Substitutions in a minibinder against a NIPSNAP domain-containing protein

The target is a NIPSNAP domain-containing protein.

Target sequence: MIYRRKTYIVESTFVEEFNQLFNEILLPSQLKYGARLIGRWLIDKDENNTEVFAMWEYDSYEDYERIESQIKSDKEHVMKVQKRFDQIGRERLKQVLKEDIKQEFVKSTVTREKTILN

Starting binder sequence: DEYDFNEEELGSTAERQFLLYLIRELKRRGESDEEIIDDIKFKIDLWDRFQGGDDGAEIVREFTEVVRRLR

This is the structural model for those sequences.
Amino acid sequence: MIYRRKTYIVESTFVEEFNQLFNEILLPSQLKYGARLIGRWLIDKDENNTEVFAMWEYDSYEDYERIESQIKSDKEHVMKVQKRFDQIGRERLKQVLKEDIKQEFVKSTVTREKTILN
Amino acid sequence: DEYDFNEEELGSTAERQFLLYLIRELKRRGESDEEIIDDIKFKIDLWDRFQGGDDGAEIVREFTEVVRRLR
């Protein structure tokens, strides 16, 4: 098991559009190829800036790489993403993305069985 | 047409096929190589940010060269 954290800092006015992009396009493609979402969260940094981060679970780093390769080979998905980027607009995307935020692979300190109640 | 490109390798993924299509379409519309390169770099950067991915920097280098050499 490996875990991937992805973090963005965006203008707070973009959060709803970002949530739509994620929920409608990015998440379905990830799930289709076997990525597992632990959760996706917001942190208000200040009035104008919101941190958005997600935690993903994979069986291995090799599985992460395979899933990413499958996503970028999915014609319908690639076209949906590119169309949504065009709909949001180049100038707006430049304005609202504050910086390229880190992708981090992390390890759990507990077993998965101890983190869930069945 | 100064260089032969192996289109099978260049278009080996849907992302690469999209970039090839876009380059050809923008050239047909008469956009300059500089404008096309700028747009391609931006689209690759967006993909890396939102989807994650493999070697975005390598794709930029590769497709910049495609723009400059393709008629």

All structures and binding outcomes here are computed predictions, and none has been measured.

1. I59F enlarges a residue in binder helix 3 that only grazes target K72. Predicted binding is diminished in this variant. The model cannot place the binder with confidence, and so marginal a contact does not explain why. The starting design remains the running best.

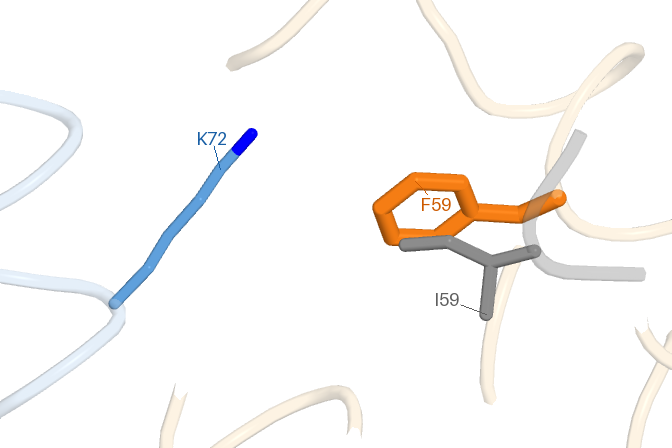
I59F is shown with target K72, with the old side chain in gray, the new one in orange and the target residue in blue. Dashes in these pictures mark polar contacts in a single prediction; the text counts only contacts that most of the models share.

2. K43E/L46P changes binder helix 2, where K43 forms a salt bridge with target D86 and L46 rests against target F85 and L93. The predicted call is that the pair greatly reduces binding, and it is dropped. No reliable complex emerges. Glutamate probably repels target D86, and proline probably distorts the helix while removing a hydrophobic contact; either could be enough.

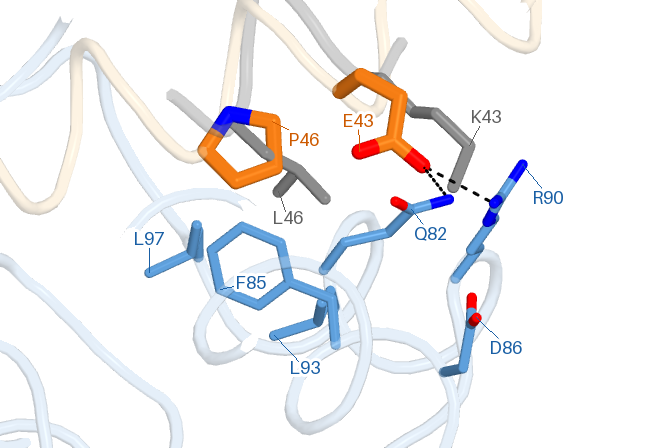
K43E/L46P is shown with target Q82, F85, D86, R90, L93 and L97.

3. A14P alters the start of binder helix 1, where A14 shares a main-chain hydrogen bond with target K72 and touches target S73, K75 and V78. For binding to the target, A14P is predicted to be harmful, so alanine stays. The binder's placement becomes uncertain. Proline has no amide hydrogen and restricts the backbone, which may spoil this close approach.

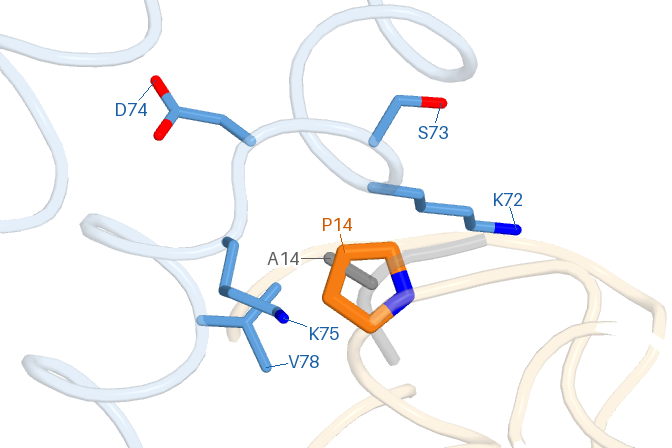
A14P is shown with target K72, S73, D74, K75 and V78.

4. F18M/R49Y spans binder helices 1 and 2. Binder F18 lies against target V78, M79 and Q82, while R49 touches target L97 and hydrogen-bonds through its backbone to target K6 and Y8. For this pair, predicted binding is about steady, and the running best stands. M18 keeps target V78 and Q82 but loses M79. Y49 retains the bond to target K6, contacts target Y8, L97 and I101, and bonds to the backbone of target I9, while binder F50 loses target Y8. Both positions may be tolerant, or gains and losses may cancel.

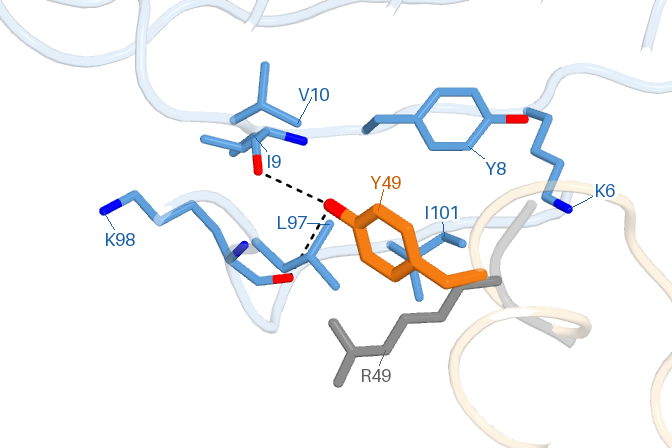
R49Y is shown with target K6, Y8, I9, L97 and I101.

5. Q51I replaces a glutamine in binder helix 2 that sits against target I71 and H77 and hydrogen-bonds to that histidine. With Q51I, the binder is expected to rank below the running best, and glutamine stays. No dependable binding mode is found. Isoleucine cannot form the side-chain hydrogen bond, and its branched shape may fit poorly here.

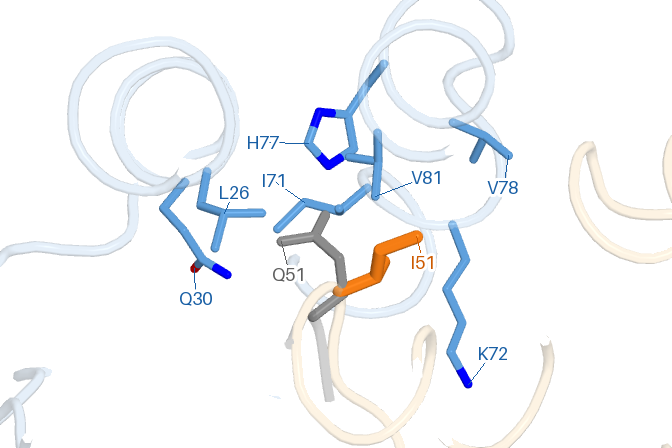
Q51I is shown with target L26, Q30, I71, H77 and V81.

6. T13N/R49K changes binder T13, a loop residue touching target K72, and binder R49, with its side chain on target L97 and its backbone bonded to target K6 and Y8. With this pair, the binder is predicted to grip the target better, and it becomes the running best. N13 still touches target K72. K49 keeps the backbone bonds and trades target L97 for I101. Lysine may sit more comfortably at this hydrophobic edge, but the contacts change little and neither substitution can be credited alone.

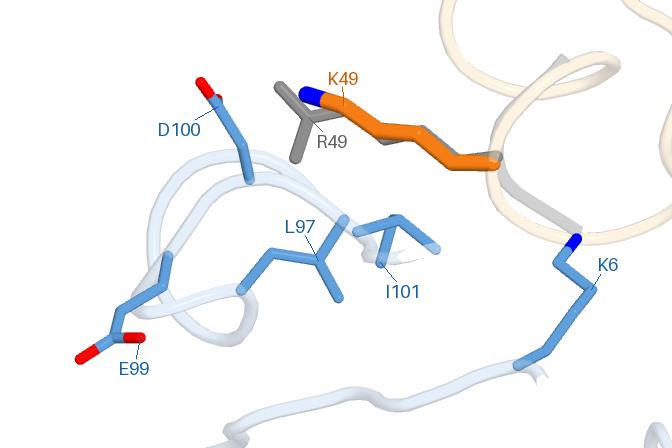
R49K is shown with target K6, L97, E99, D100 and I101.

7. E15K/F50Y changes binder E15, in helix 1, which holds target K72 through a main-chain hydrogen bond and a salt bridge. Binder F50, in helix 2, occupies a pocket of target Y8, F14, F18, L21, F85, L93 and L97. Modelled binding is sharply diminished in this variant, which is discarded. Its docking is too uncertain to give contacts. K15 plausibly repels target K72, and the hydroxyl of Y50 may be costly to bury in so nonpolar a pocket.

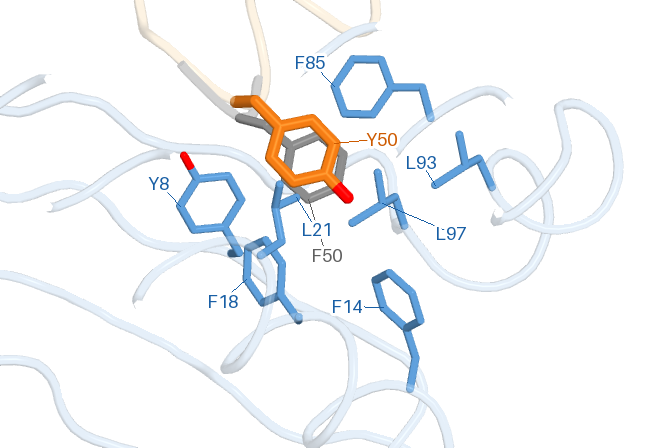
F50Y is shown with target Y8, F14, F18, L21, F85, L93 and L97.

8. K49V/G53D replaces binder K49, which contacts target K6, Y8 and I101, and binder G53, whose backbone bonds to target E68 from the loop after helix 2. The predicted call is a large reduction in binding, so neither is kept. The model settles on no convincing arrangement. Aspartate probably puts negative charge beside target E68, and valine is a weaker helix former than lysine, but their effects cannot be separated.

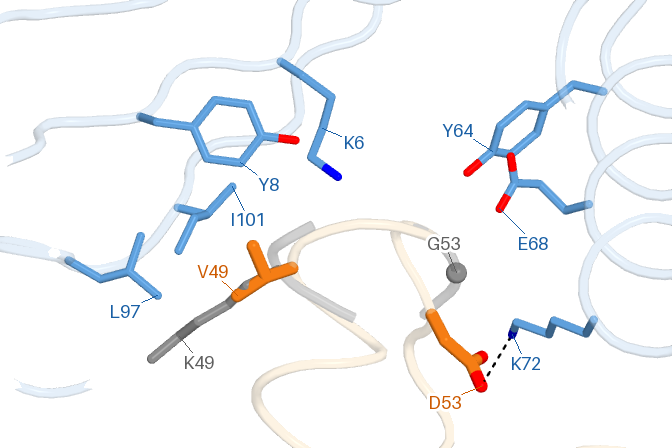
K49V/G53D is shown with target K6, Y8, E68, K72 and I101.

9. S12L/G52W enlarges binder loop residues at the fringe of the interface: S12 brushes target S73, and G52 only skims target K6, E68 and K72. For predicted binding, the pair is very harmful and is set aside. L12 finds no lasting partner, while W52 settles on target I71 and K72. Binder W47 loses target I71, and binder F50 loses target F14 and L93. The new tryptophan may compete with W47 and shift helix 2 in its hydrophobic site.

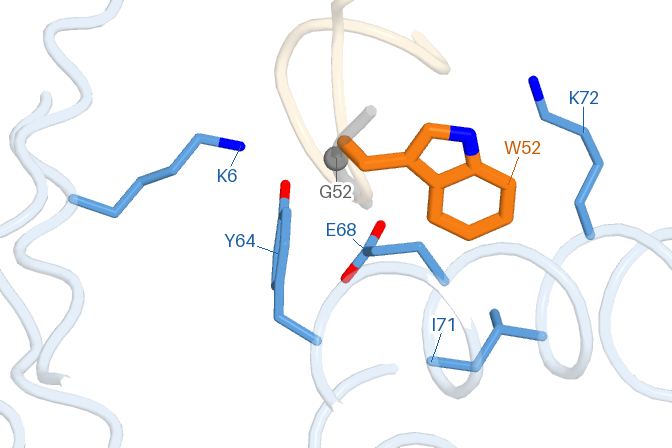
G52W is shown with target K6, Y64, E68, I71 and K72.

10. D39F/K49R replaces binder D39, salt-bridged to target R90 from helix 2, and restores arginine at binder K49, beside target I101. For this pair, computed binding is far lower, and the running best stands. F39 leans on target R90. R49 keeps its backbone bonds, touches target L97 and I101, and bonds to the backbone of target K98, while binder K43 gains a bond to target Q82. However, binder D38 and E15 lose their salt bridges, and binder F18 loses target V78. Lost charge pairing at target R90 is a likely cause, though the arginine may contribute.

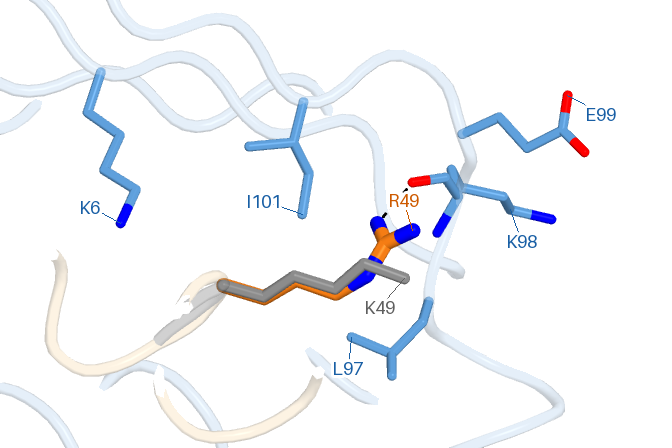
K49R is shown with target K6, L97, K98, E99 and I101.

11. F42D/K49Y changes binder F42, which lies along target R90 and K94 from helix 2, together with K49 next to target I101. With this pair, the binder is predicted to rank below the running best, and neither is adopted. D42 forms a salt bridge with target K94 but sits near the like charge of target E91. Y49 keeps the backbone bonds and touches target L97 and I101. Target R90 loses its bridge to binder D38, meets binder L46 and lies near the positive binder K43. These unfavorable charge pairings may outweigh the new bridge.

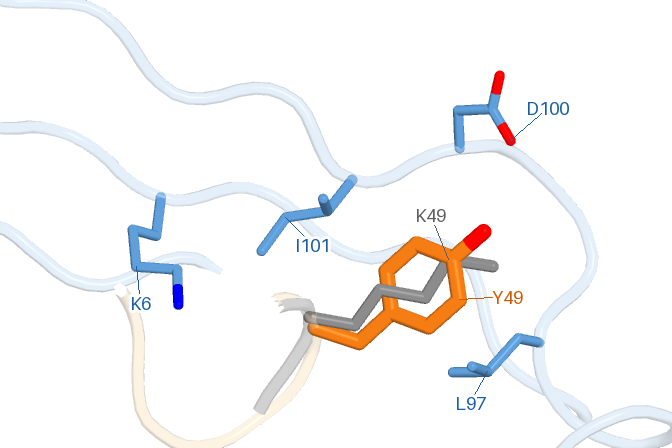
K49Y is shown with target K6, L97, D100 and I101.

12. Q51M/G53I replaces binder Q51, which touches target L26 and I71 and bonds to target H77, and binder G53, whose backbone bonds to target E68. With these substitutions, the binder's modelled grip is much worse, and both are dropped. No trustworthy complex is obtained. Methionine approximates glutamine's length but lacks its amide, and isoleucine may prevent a loop shape that glycine allows.

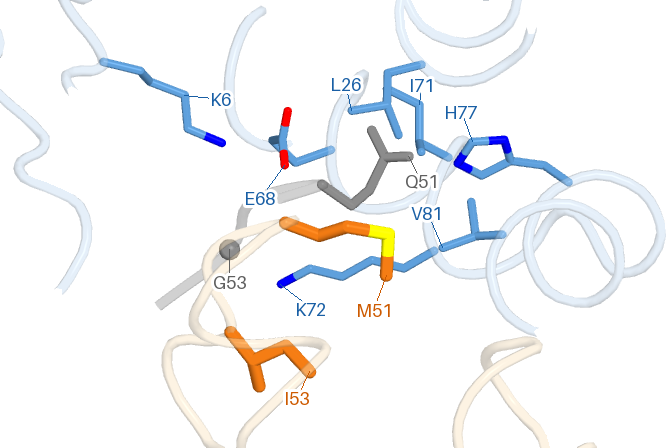
Q51M/G53I is shown with target L26, E68, I71, K72 and H77.

13. F18Y/F50M changes binder F18, against target V78, M79 and Q82, and binder F50, in the target's hydrophobic pocket. Predicted binding is enhanced in this variant, which becomes the running best. Y18 retains target M79 and Q82, and M50 touches only target F18, F85 and L97. Binder N13 gains contact with target S73, and binder E15 now also rests against target K72. Flexible, nonpolar methionine may let the binder settle more closely near helix 1, although Y18 could equally be responsible.

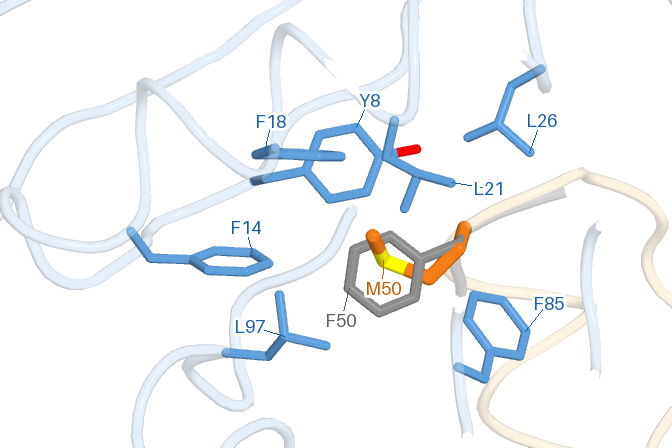
F50M is shown with target Y8, F14, F18, L21, L26, F85 and L97.

14. Q51D/D55V shortens binder Q51, which contacts target L26, I71 and H77 and now bonds through its backbone to target Q30. It also replaces binder D55, a loop residue salt-bridged to target K72. The predicted call is greatly reduced binding, and the pair is rejected. D51 keeps only the hydrogen bond to target H77, and V55 makes no persistent contact. Binder W47 trades target I71 for Q82, M50 gains a backbone bond to target Y8, and binder N13 and E15 lose their recent gains. The histidine bond alone seems unable to offset the lost packing and salt bridge.

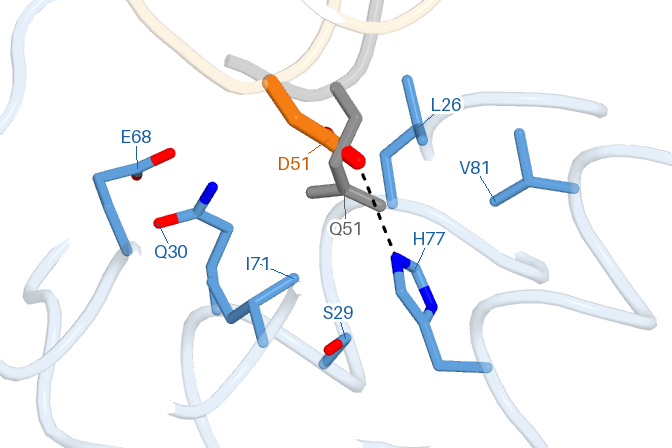
Q51D is shown with target L26, S29, Q30, I71 and H77.

15. G53S adds a small side chain where the binder's loop backbone bonds to target E68. For binding to the target, G53S is predicted to be very harmful, so glycine stays. S53 bonds to target K72 instead. Binder E15 loses its packing and salt bridge with that lysine, and binder N13 loses target S73, although M50 gains a backbone bond to target Y8. Even serine appears to disturb this loop, consistent with the variants carrying aspartate or isoleucine here.

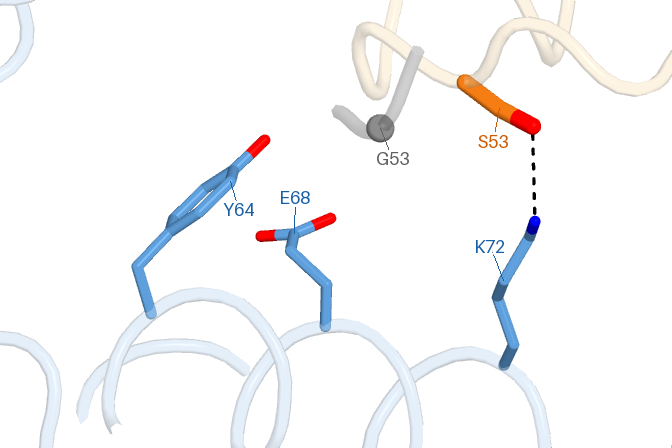
G53S is shown with target Y64, E68 and K72.

16. E15Y replaces the binder glutamate that engages target K72 through packing, a salt bridge and a main-chain hydrogen bond. For E15Y, predicted binding is higher, and it joins the running best. Y15 keeps the main-chain bond and the packing without the salt bridge, while binder A14 loses target V78. An aromatic ring may suit the lysine's long side chain. Negative charge thus seems dispensable here, so any harm from E15K more likely comes from adding positive charge.

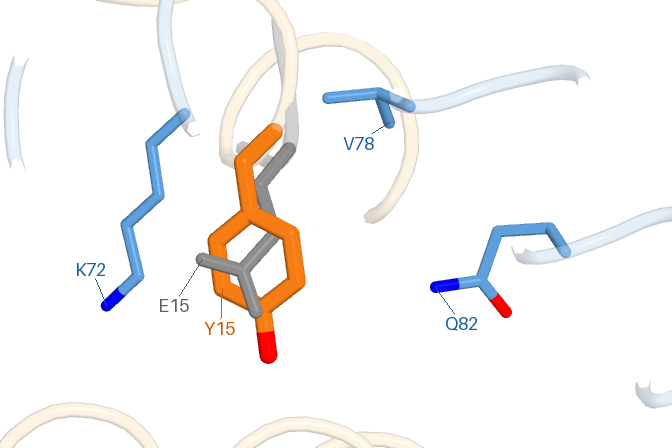
E15Y is shown with target K72, V78 and Q82.

The best design overall carries T13N/E15Y/F18Y/R49K/F50M. It is predicted to bind far better than the starting design, with a confidently modelled interface.

Final binder sequence: DEYDFNEEELGSNAYRQYLLYLIRELKRRGESDEEIIDDIKFKIDLWDKMQGGDDGAEIVREFTEVVRRLR

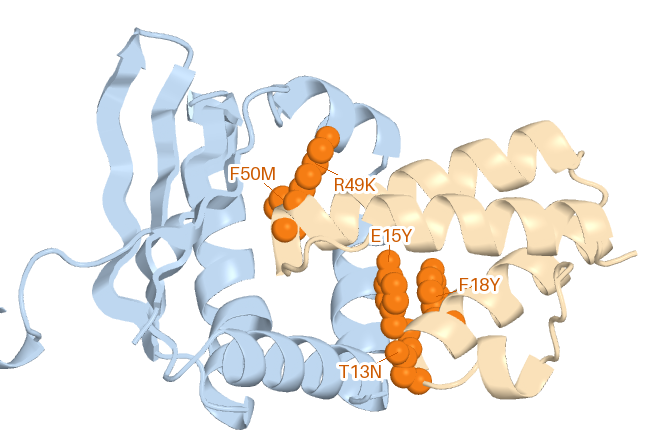
The final complex is shown with the target in pale blue, the binder in pale orange and the side chains that differ from the start as orange spheres.

The predictions favor a hydrophobic center on binder helix 2: L46 against target F85 and L93, W47 against target I71, K72, V78 and V81, and a nonpolar residue such as M50 against target F18, F85 and L97. Beside it, binder D38 and D39 pair with target R90, K43 pairs with target D86, and F42 covers target R90 and K94. Binder positions 48 and 49 hold target K6 through their backbones, and the best design has lysine at 49. W47, D38 and D48 are never substituted, so their importance is inferred from contacts alone.

Glutamine is favored at binder position 51, where it combines packing with hydrogen bonds to target S29, Q30 and H77, and glycine is strongly favored at 53. Around target K72, the preferred binder residues are N13, a small A14, an aromatic Y15 and an acidic D55, with Y18 nearby on target M79 and Q82.

The predictions argue against proline in the contacting helices, like charges facing the target, loss of the acids facing target R90, added bulk at binder positions 52, 53 or 59, and possibly a hydroxyl at 50. Only A14P, Q51I, G53S and I59F are disfavored in isolation; the other cautions rest on paired substitutions.